The starting design is a 94-residue minibinder that sits against the edge of a target strand. Its target is a bacterial protein described simply as a conserved protein.

Target sequence: MLEIIHCLRNSKIVKEFSIQTFETFEKGFFIKIKAILINDTELFNREYIDSVERNYSYHWQDKMGNLIVRWDNACHHRGLSTFPHHVHINNEVLPTDKILCSEILEEIERKILKA

Starting binder: MSEDQEGLVRFALDFLELMGRDDVEVVEVLENDANVFLVVLDKKKNEVFKFSYDKKTKRVKMINSKLSPEEAVEEMKKEIEESQKEYLKSLLKQ

In silico complex, binder last:
Amino acid sequence: MLEIIHCLRNSKIVKEFSIQTFETFEKGFFIKIKAILINDTELFNREYIDSVERNYSYHWQDKMGNLIVRWDNACHHRGLSTFPHHVHINNEVLPTDKILCSEILEEIERKILKA
Amino acid sequence: MSEDQEGLVRFALDFLELMGRDDVEVVEVLENDANVFLVVLDKKKNEVFKFSYDKKTKRVKMINSKLSPEEAVEEMKKEIEESQKEYLKSLLKQ
Repeated sequence: MLEIIHCLRNSKIVKEFSIQTFETFEKGFFIKIKAILINDTELFNREYIDSVERNYSYHWQDKMGNLIVRWDNACHHRGLSTFPHHVHINNEVLPTDKILCSEILEEIERKILKA
Repeated sequence: MSEDQEGLVRFALDFLELMGRDDVEVVEVLENDANVFLVVLDKKKNEVFKFSYDKKTKRVKMINSKLSPEEAVEEMKKEIEESQKEYLKSLLKQ
């Protein structure tokens, strides 16, 4: 949890962020964050971690609410309908337990600089 | 203030300081057999944070509320009353 907060605080592309909710438990946490990026787009981060699993969602959208990119590991729960499309949706980062806040922010930065 | 109350207040103030919130005020702390509840106001941004601590599970929860400080305290009073009823019901089922 602290690592995610430090990542957002130290990011050059995060204008501001707010933690909407969190819950801690003995061997894990849940957190929900909204960040405003330097190009006025929005990033919604949700993370659930316990001793067994990690479930995350990073939802990047414009200020009108239109999705730009979403990174998540929900493909574990969708099965059949998601086989080819998850390869297309962030497939290069699809070992879902290896996608960190810092890696996602770096990817967003590259996309902002290309625009 | 009980040890559990002091613990939650310290946790909340340390957490908010980590978030860069350096002008916060504890508005109200309430406690029953099951929980500690806390409302904190960020005076600079006029934002309200509701914290709770579950004594059985040791879970800490925080919500950034859209309510005024007074409304958040009133909501908290209802939550603590409901929490106590649920606690008492759980004892009867043992």

Every structure and every effect on binding described here comes from computation, not experiment.

In the binder's fourth strand, Val60, Met62 and Asn64 form backbone hydrogen bonds with target Thr24, Phe22 and Gln20, respectively, while binder Arg59 makes a salt bridge with target Glu23. Alongside, the binder's first helix lays Phe11, Phe15, Leu18 and Met19 over a hydrophobic patch formed by target Ile5, Ile19 and Phe22. Each mutant is made from, and compared with, the best binder so far, called the parent sequence.

## Mutant 1: Phe15Tyr and Met19Arg

In what direction, if any, would Phe15Tyr with Met19Arg move binding?

Prediction: Sharply downward. In the parent helix, Phe15 rests against target Ile5, Ile19 and Phe22, and Met19 against target Ile19. The mutant cannot be placed reliably on the target. A hydroxyl and a positive charge may suit this oily patch poorly, but their effects cannot be separated.

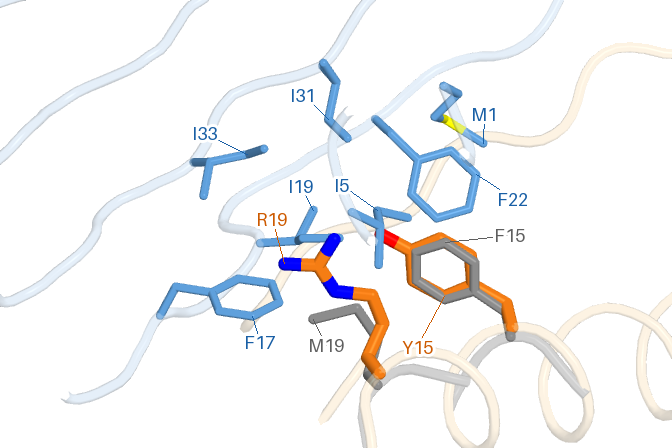
Phe15Tyr and Met19Arg, overlaid on the parent's pose near target Ile5, Ile19 and Phe22, with old side chains gray, new ones orange and target residues blue. The close-ups each come from a single predicted structure, whose polar contacts are dashed; a bond that most other predictions lack is treated as absent in the text.

## Mutant 2: Leu18Tyr

Should I prioritize Leu18Tyr when choosing which binders to make?

Prediction: No, deprioritize it; expected binding falls. The helix residue Leu18 touches target Ile5, and its backbone hydrogen-bonds to target Arg9. No trustworthy pose emerges with tyrosine, so the cause is unclear.

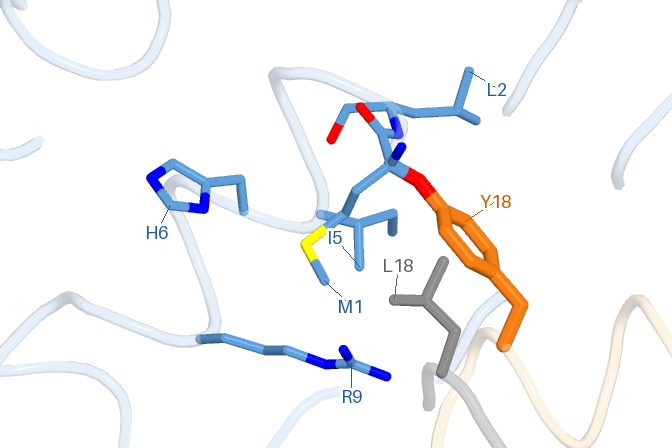
Leu18Tyr beside target Ile5, His6 and Arg9.

## Mutant 3: Met19Gln

Should Met19Gln be considered a gain-of-binding variant?

Prediction: Yes, the computed gain is large. Methionine contacts target Ile19, while glutamine reaches target Phe17 as well. Elsewhere, binder Glu17 gains a backbone hydrogen bond to target Arg9, although binder Phe51 leaves target Phe22 and binder Met62 loses a backbone hydrogen bond to target Thr21. A polar side chain of similar length may suit the rim of the patch. This becomes the parent sequence.

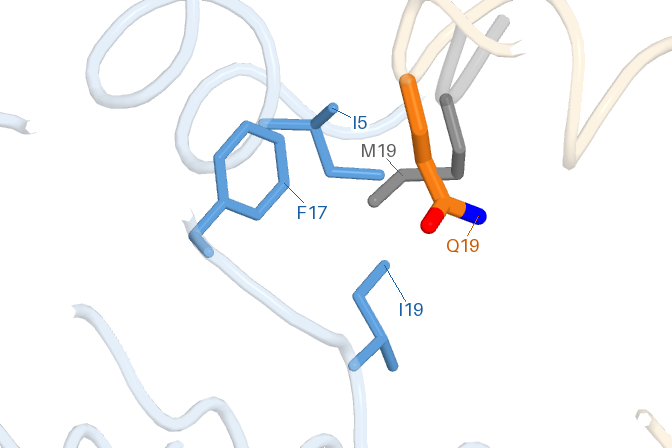
Met19Gln with target Ile5, Phe17 and Ile19.

## Mutant 4: Arg21Phe

Which way, if at all, would Arg21Phe shift binding?

Prediction: Steeply downward. Arg21 lies in a binder loop and only grazes target Phe17 and Ser18. With phenylalanine, the binder's placement becomes uncertain. Such light contacts do not explain so large a loss.

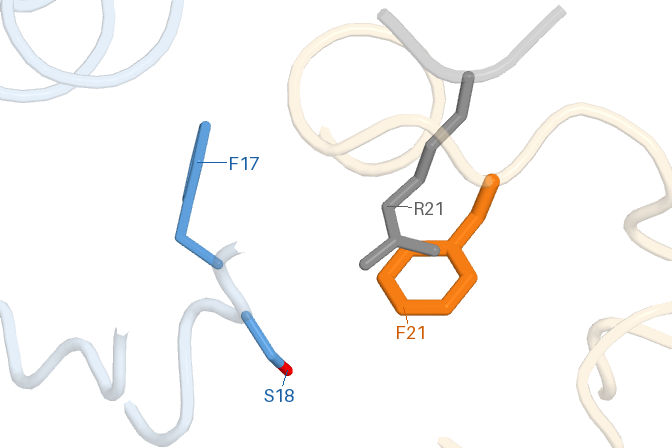
Arg21Phe near target Phe17 and Ser18.

## Mutant 5: Met62Ile

Does Met62Ile deserve priority among binders to make?

Prediction: No, modelled binding falls a long way. Binder Met62 pairs its backbone with target Phe22 and leans on target Ile19. Isoleucine generally suits strands, yet here it yields no dependable pose. Its shorter, branched side chain may not fit where flexible methionine does.

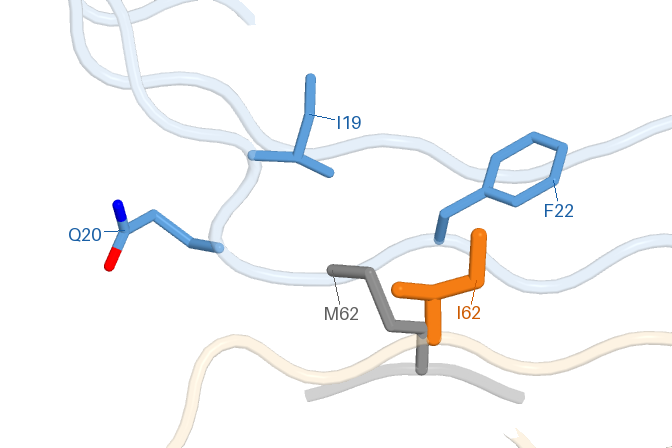
Met62Ile opposite target Ile19, Gln20 and Phe22.

## Mutant 6: Arg21Tyr

Is Arg21Tyr a gain-of-binding mutation?

Prediction: No, it is expected to lose heavily. Arginine's glancing contacts with target Phe17 and Ser18 again give way to an unresolved pose. Two aromatic replacements now fare alike, suggesting that this loop prefers arginine's charge or flexibility.

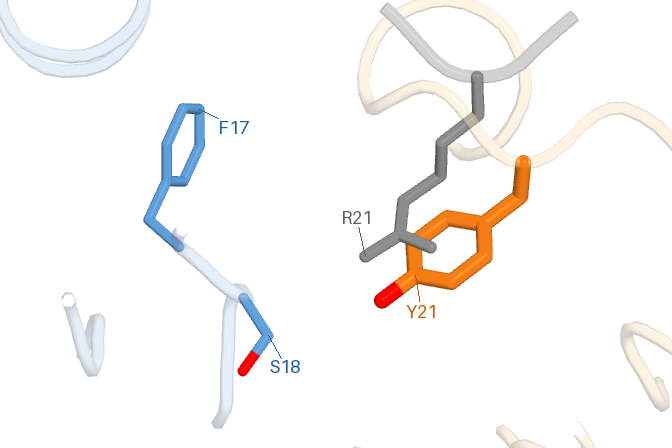
Arg21Tyr near target Phe17 and Ser18.

## Mutant 7: Leu18Glu

In what direction, if any, would Leu18Glu move binding?

Prediction: No direction; computed binding stays about level. In the current parent, Leu18 contacts target Met1, Ile5 and His6. Glutamate keeps only the first of these, plus the backbone bond to target Arg9, while binder Met62 picks up target Thr21. Leucine's packing appears replaceable, but the parent sequence stands.

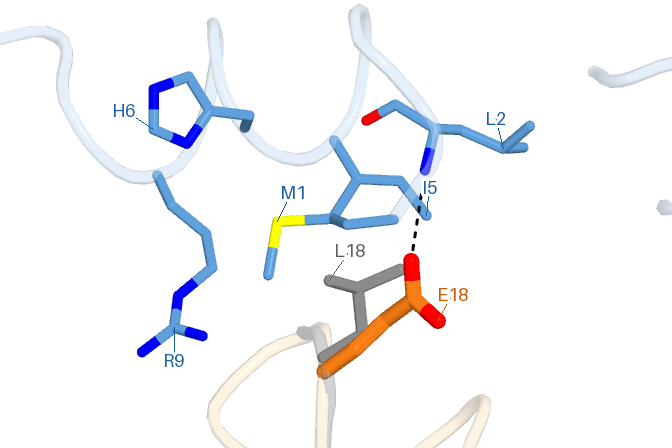
Leu18Glu among target Met1, Ile5, His6 and Arg9.

## Mutant 8: Leu18Lys and Arg21Glu

Should I prioritize Leu18Lys with Arg21Glu?

Prediction: No, expected binding drops sharply. Binder Lys18 keeps the backbone bond to target Arg9 but none of leucine's packing, and Glu21 has no lasting contact. The helix also loses other contacts with target Ile5, Arg9 and Phe17, though the binder gains some with target Thr21 and Thr24. Lysine may be repelled by target Arg9, or reversing the loop's charge may hurt.

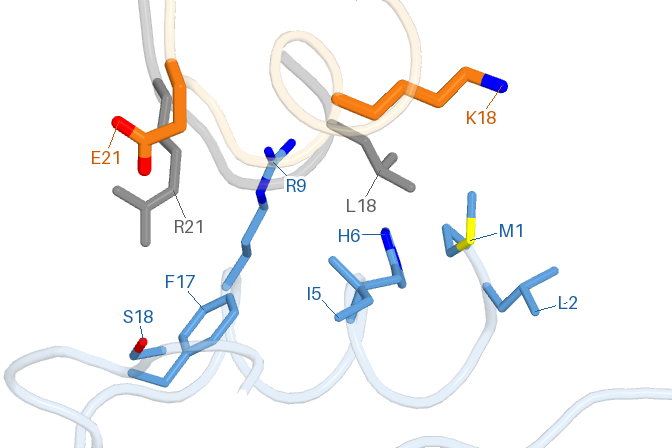
Leu18Lys and Arg21Glu with target Ile5, Arg9, Phe17 and Ser18.

## Mutant 9: Glu17Ala and Leu18Phe

Do Glu17Ala and Leu18Phe make a gain-of-binding variant?

Prediction: No, the modelled effect is about neutral. Binder Ala17 merely brushes target Arg9, losing the backbone bond that Glu17 makes. Binder Phe18 keeps its own bond there and still covers target Met1 and Ile5, though not His6. Binder Met62 adds target Thr21. A ring seems tolerable at position 18, but neither mutation is kept.

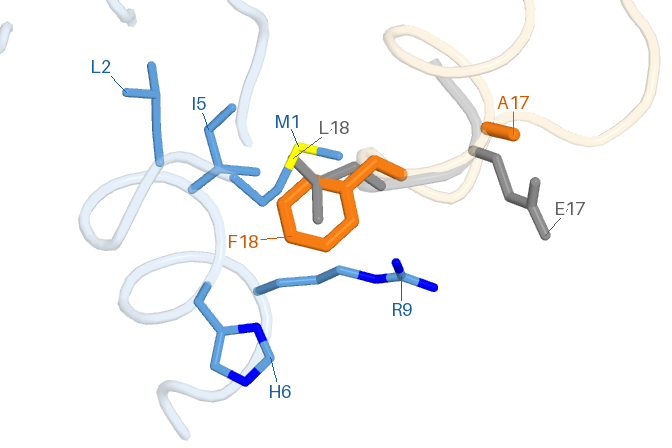
Glu17Ala and Leu18Phe beside target Met1, Ile5 and Arg9.

## Mutant 10: Phe11Thr

Which way, if at all, would Phe11Thr move binding?

Prediction: Far downward. Phe11, on the binder's first helix, meets the aromatic target Phe22. Threonine makes no persistent contact, and binder Glu17 loses its bond to target Arg9. The small side chain probably cannot span the gap that a ring fills.

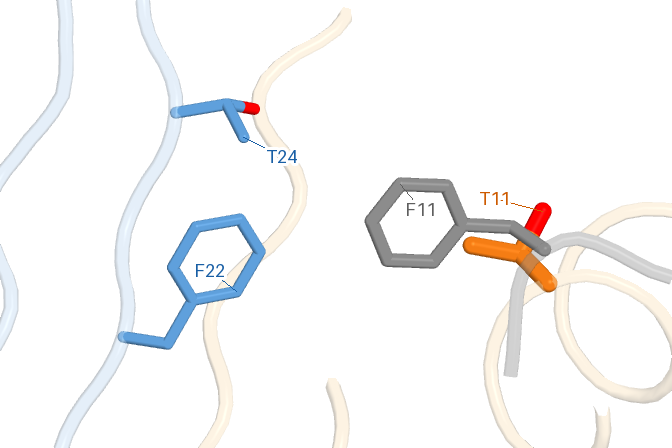
Phe11Thr facing target Phe22 and Thr24.

## Mutant 11: Leu18Val and Arg59Met

Is Leu18Val with Arg59Met worth making ahead of the parent?

Prediction: No, computed binding falls. Binder Val18 retains target Ile5 and Arg9 but loses target Met1 and His6. In the fourth strand, Met59 gives up arginine's salt bridge to target Glu23 and its packing against target Phe25, now only skimming that ring and target Thr24. The missing charge pair is a plausible cause, though valine may contribute.

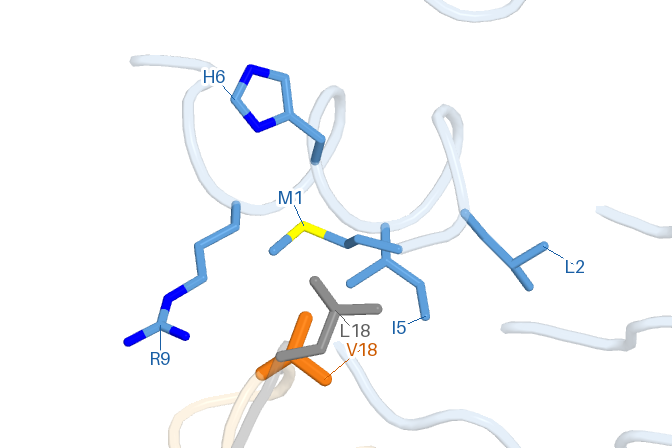
Leu18Val near target Met1, Ile5, His6 and Arg9.

## Mutant 12: Phe49Ile and Asn64Leu

Should Phe49Ile with Asn64Leu count as a gain-of-binding variant?

Prediction: Yes, it is expected to gain binding. In the binder's third strand, Ile49 drops phenylalanine's faint contact with target Ile19. Binder Leu64 loses asparagine's hydrogen bond to target Ser18 but keeps the backbone pairing and packing with target Gln20. Binder Gln19 also loses target Phe17. These contacts do not explain the gain, and neither mutation can claim it alone. Both enter the parent sequence.

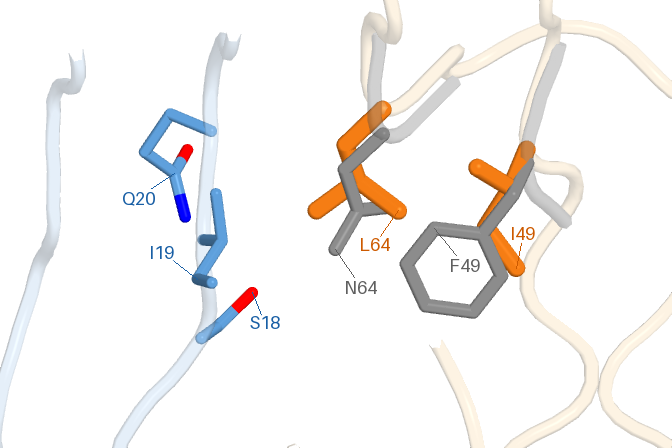
Phe49Ile and Asn64Leu with target Ser18, Ile19 and Gln20.

## Mutant 13: Phe11Tyr and Arg21Glu

In what direction, if any, would Phe11Tyr with Arg21Glu move binding?

Prediction: Strongly downward. Binder Tyr11 trades packing against target Phe22 for a hydrogen bond to target Thr24, and Glu21 loses arginine's light touch on target Ser18. Binder Leu18 slips off target Ile5, and binder Val60 loses one bond to target Thr24. Arg21Glu has now appeared in two large losses, which makes it a suspect.

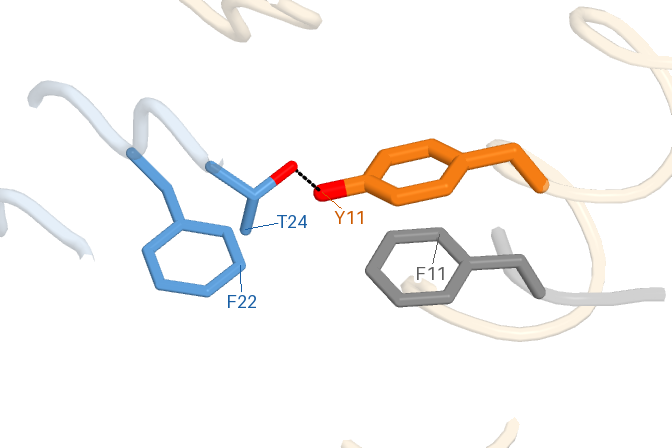
Phe11Tyr next to target Phe22 and Thr24.

## Mutant 14: Lys66Asp

Should I give Lys66Asp priority?

Prediction: There is no particular reason to; modelled binding is essentially unchanged. Neither residue at this loop position holds a contact with the target, which probably explains why the charge reversal matters little. The parent keeps lysine.

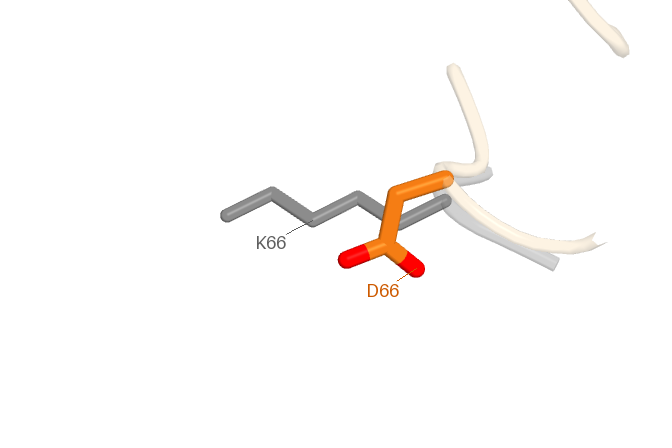
Lys66Asp, with no target residue near enough to show.

## Mutant 15: Gln19Phe and Ile63Val

Is Gln19Phe with Ile63Val a gain-of-binding variant?

Prediction: No, the computed loss is large. Binder Phe19 adds target Ile5 and Phe17 to glutamine's contact with target Ile19. In the fourth strand, Val63 grazes target Gln20 as isoleucine does, and now target Thr21 too. The ring may be too bulky or valine may weaken local packing, but the contacts leave this unsettled. More contact need not mean a better interface.

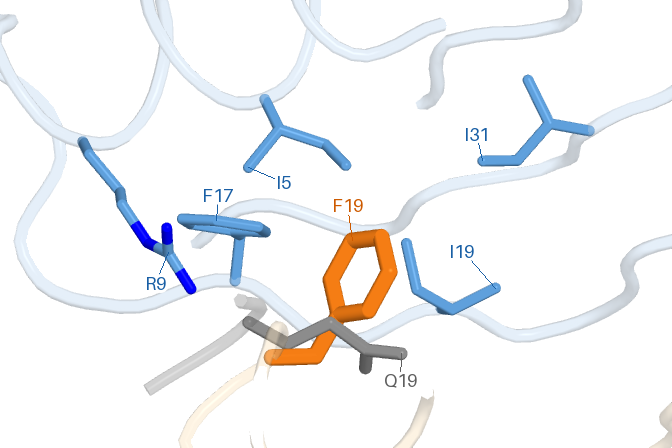
Gln19Phe among target Ile5, Phe17 and Ile19.

## Mutant 16: Asp14Ser and Leu92Lys

Which way, if at all, would Asp14Ser with Leu92Lys shift binding?

Prediction: Upward. Position 14 is in the binder's first helix and position 92 in its second. Neither engages the target consistently before or after, so contacts offer no explanation. The pair makes the binder more positive, and an indirect effect of charge or fold is possible. Both join the parent sequence.

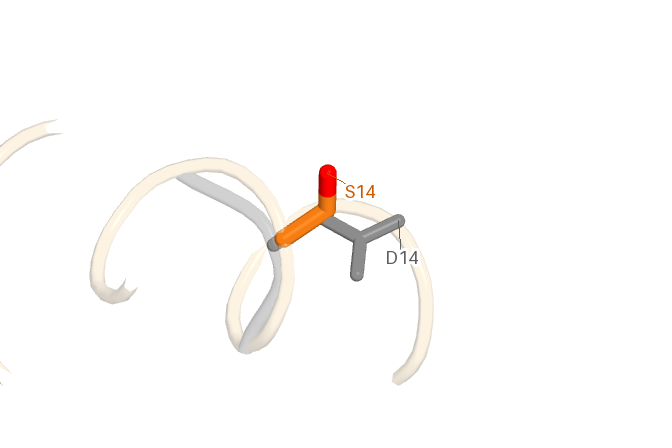
Asp14Ser, with no target residue close enough to draw.

## Mutant 17: Phe11Tyr

Should I prioritize Phe11Tyr on its own?

Prediction: Not especially; expected binding is about the same. Phenylalanine's packing against target Phe22 becomes a light touch on target Phe22 and Thr24. This tolerance points further toward Arg21Glu as the problem in mutant 13, although the parents differ. Phenylalanine stays.

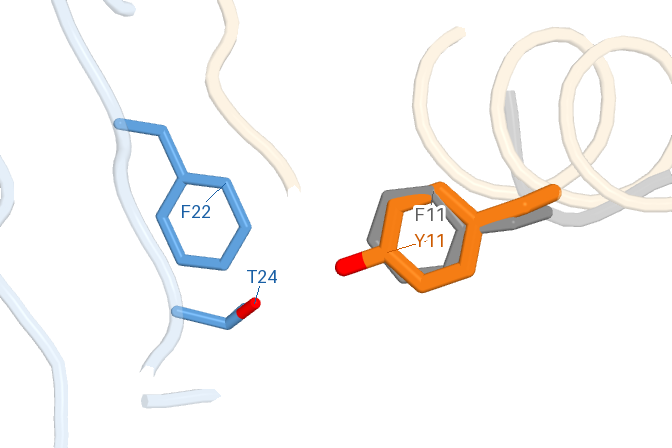
Phe11Tyr beside target Phe22 and Thr24.

## What this target wants

The best design overall is mutant 16, which carries Asp14Ser, Met19Gln, Phe49Ile, Asn64Leu and Leu92Lys. It is predicted to bind far better than the start, and its interface is modelled with confidence.

Final binder: MSEDQEGLVRFALSFLELQGRDDVEVVEVLENDANVFLVVLDKKKNEVIKFSYDKKTKRVKMILSKLSPEEAVEEMKKEIEESQKEYLKSLKKQ

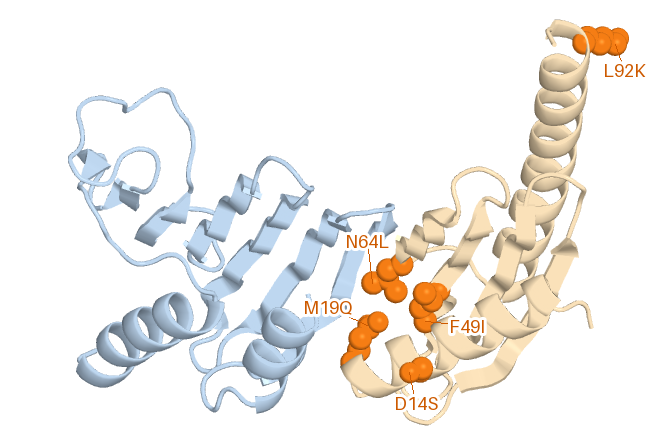
The final complex, with the target pale blue, the binder pale orange and side chains that differ from the start as orange spheres.

The predictions favor a binder strand whose backbone at positions 60, 62 and 64 pairs with target Thr24, Phe22 and Gln20. Along that strand they favor methionine over isoleucine at 62, against target Ile19, and probably arginine at 59, opposite target Glu23.

On the binder helix, they favor an aromatic ring at 11 and glutamine at 19, the only mutation that brings a gain by itself. Binder Phe15 spans target Met1, Ile5, Ile19 and Phe22 and looks worth keeping, though it is never changed alone. Binder positions 17 and 18 hold target Arg9 through their backbones, and 18 accepts leucine, glutamate or, alongside Ala17, phenylalanine. In the loop, arginine is preferred at 21 despite its sparse contacts. The other retained mutations are supported only as pairs.

The predictions argue against threonine at binder position 11, tyrosine at 18 and aromatic rings at 21. On the weaker evidence of double mutants, they also discourage tyrosine at 15, lysine or valine at 18, arginine or phenylalanine at 19, and glutamate at 21.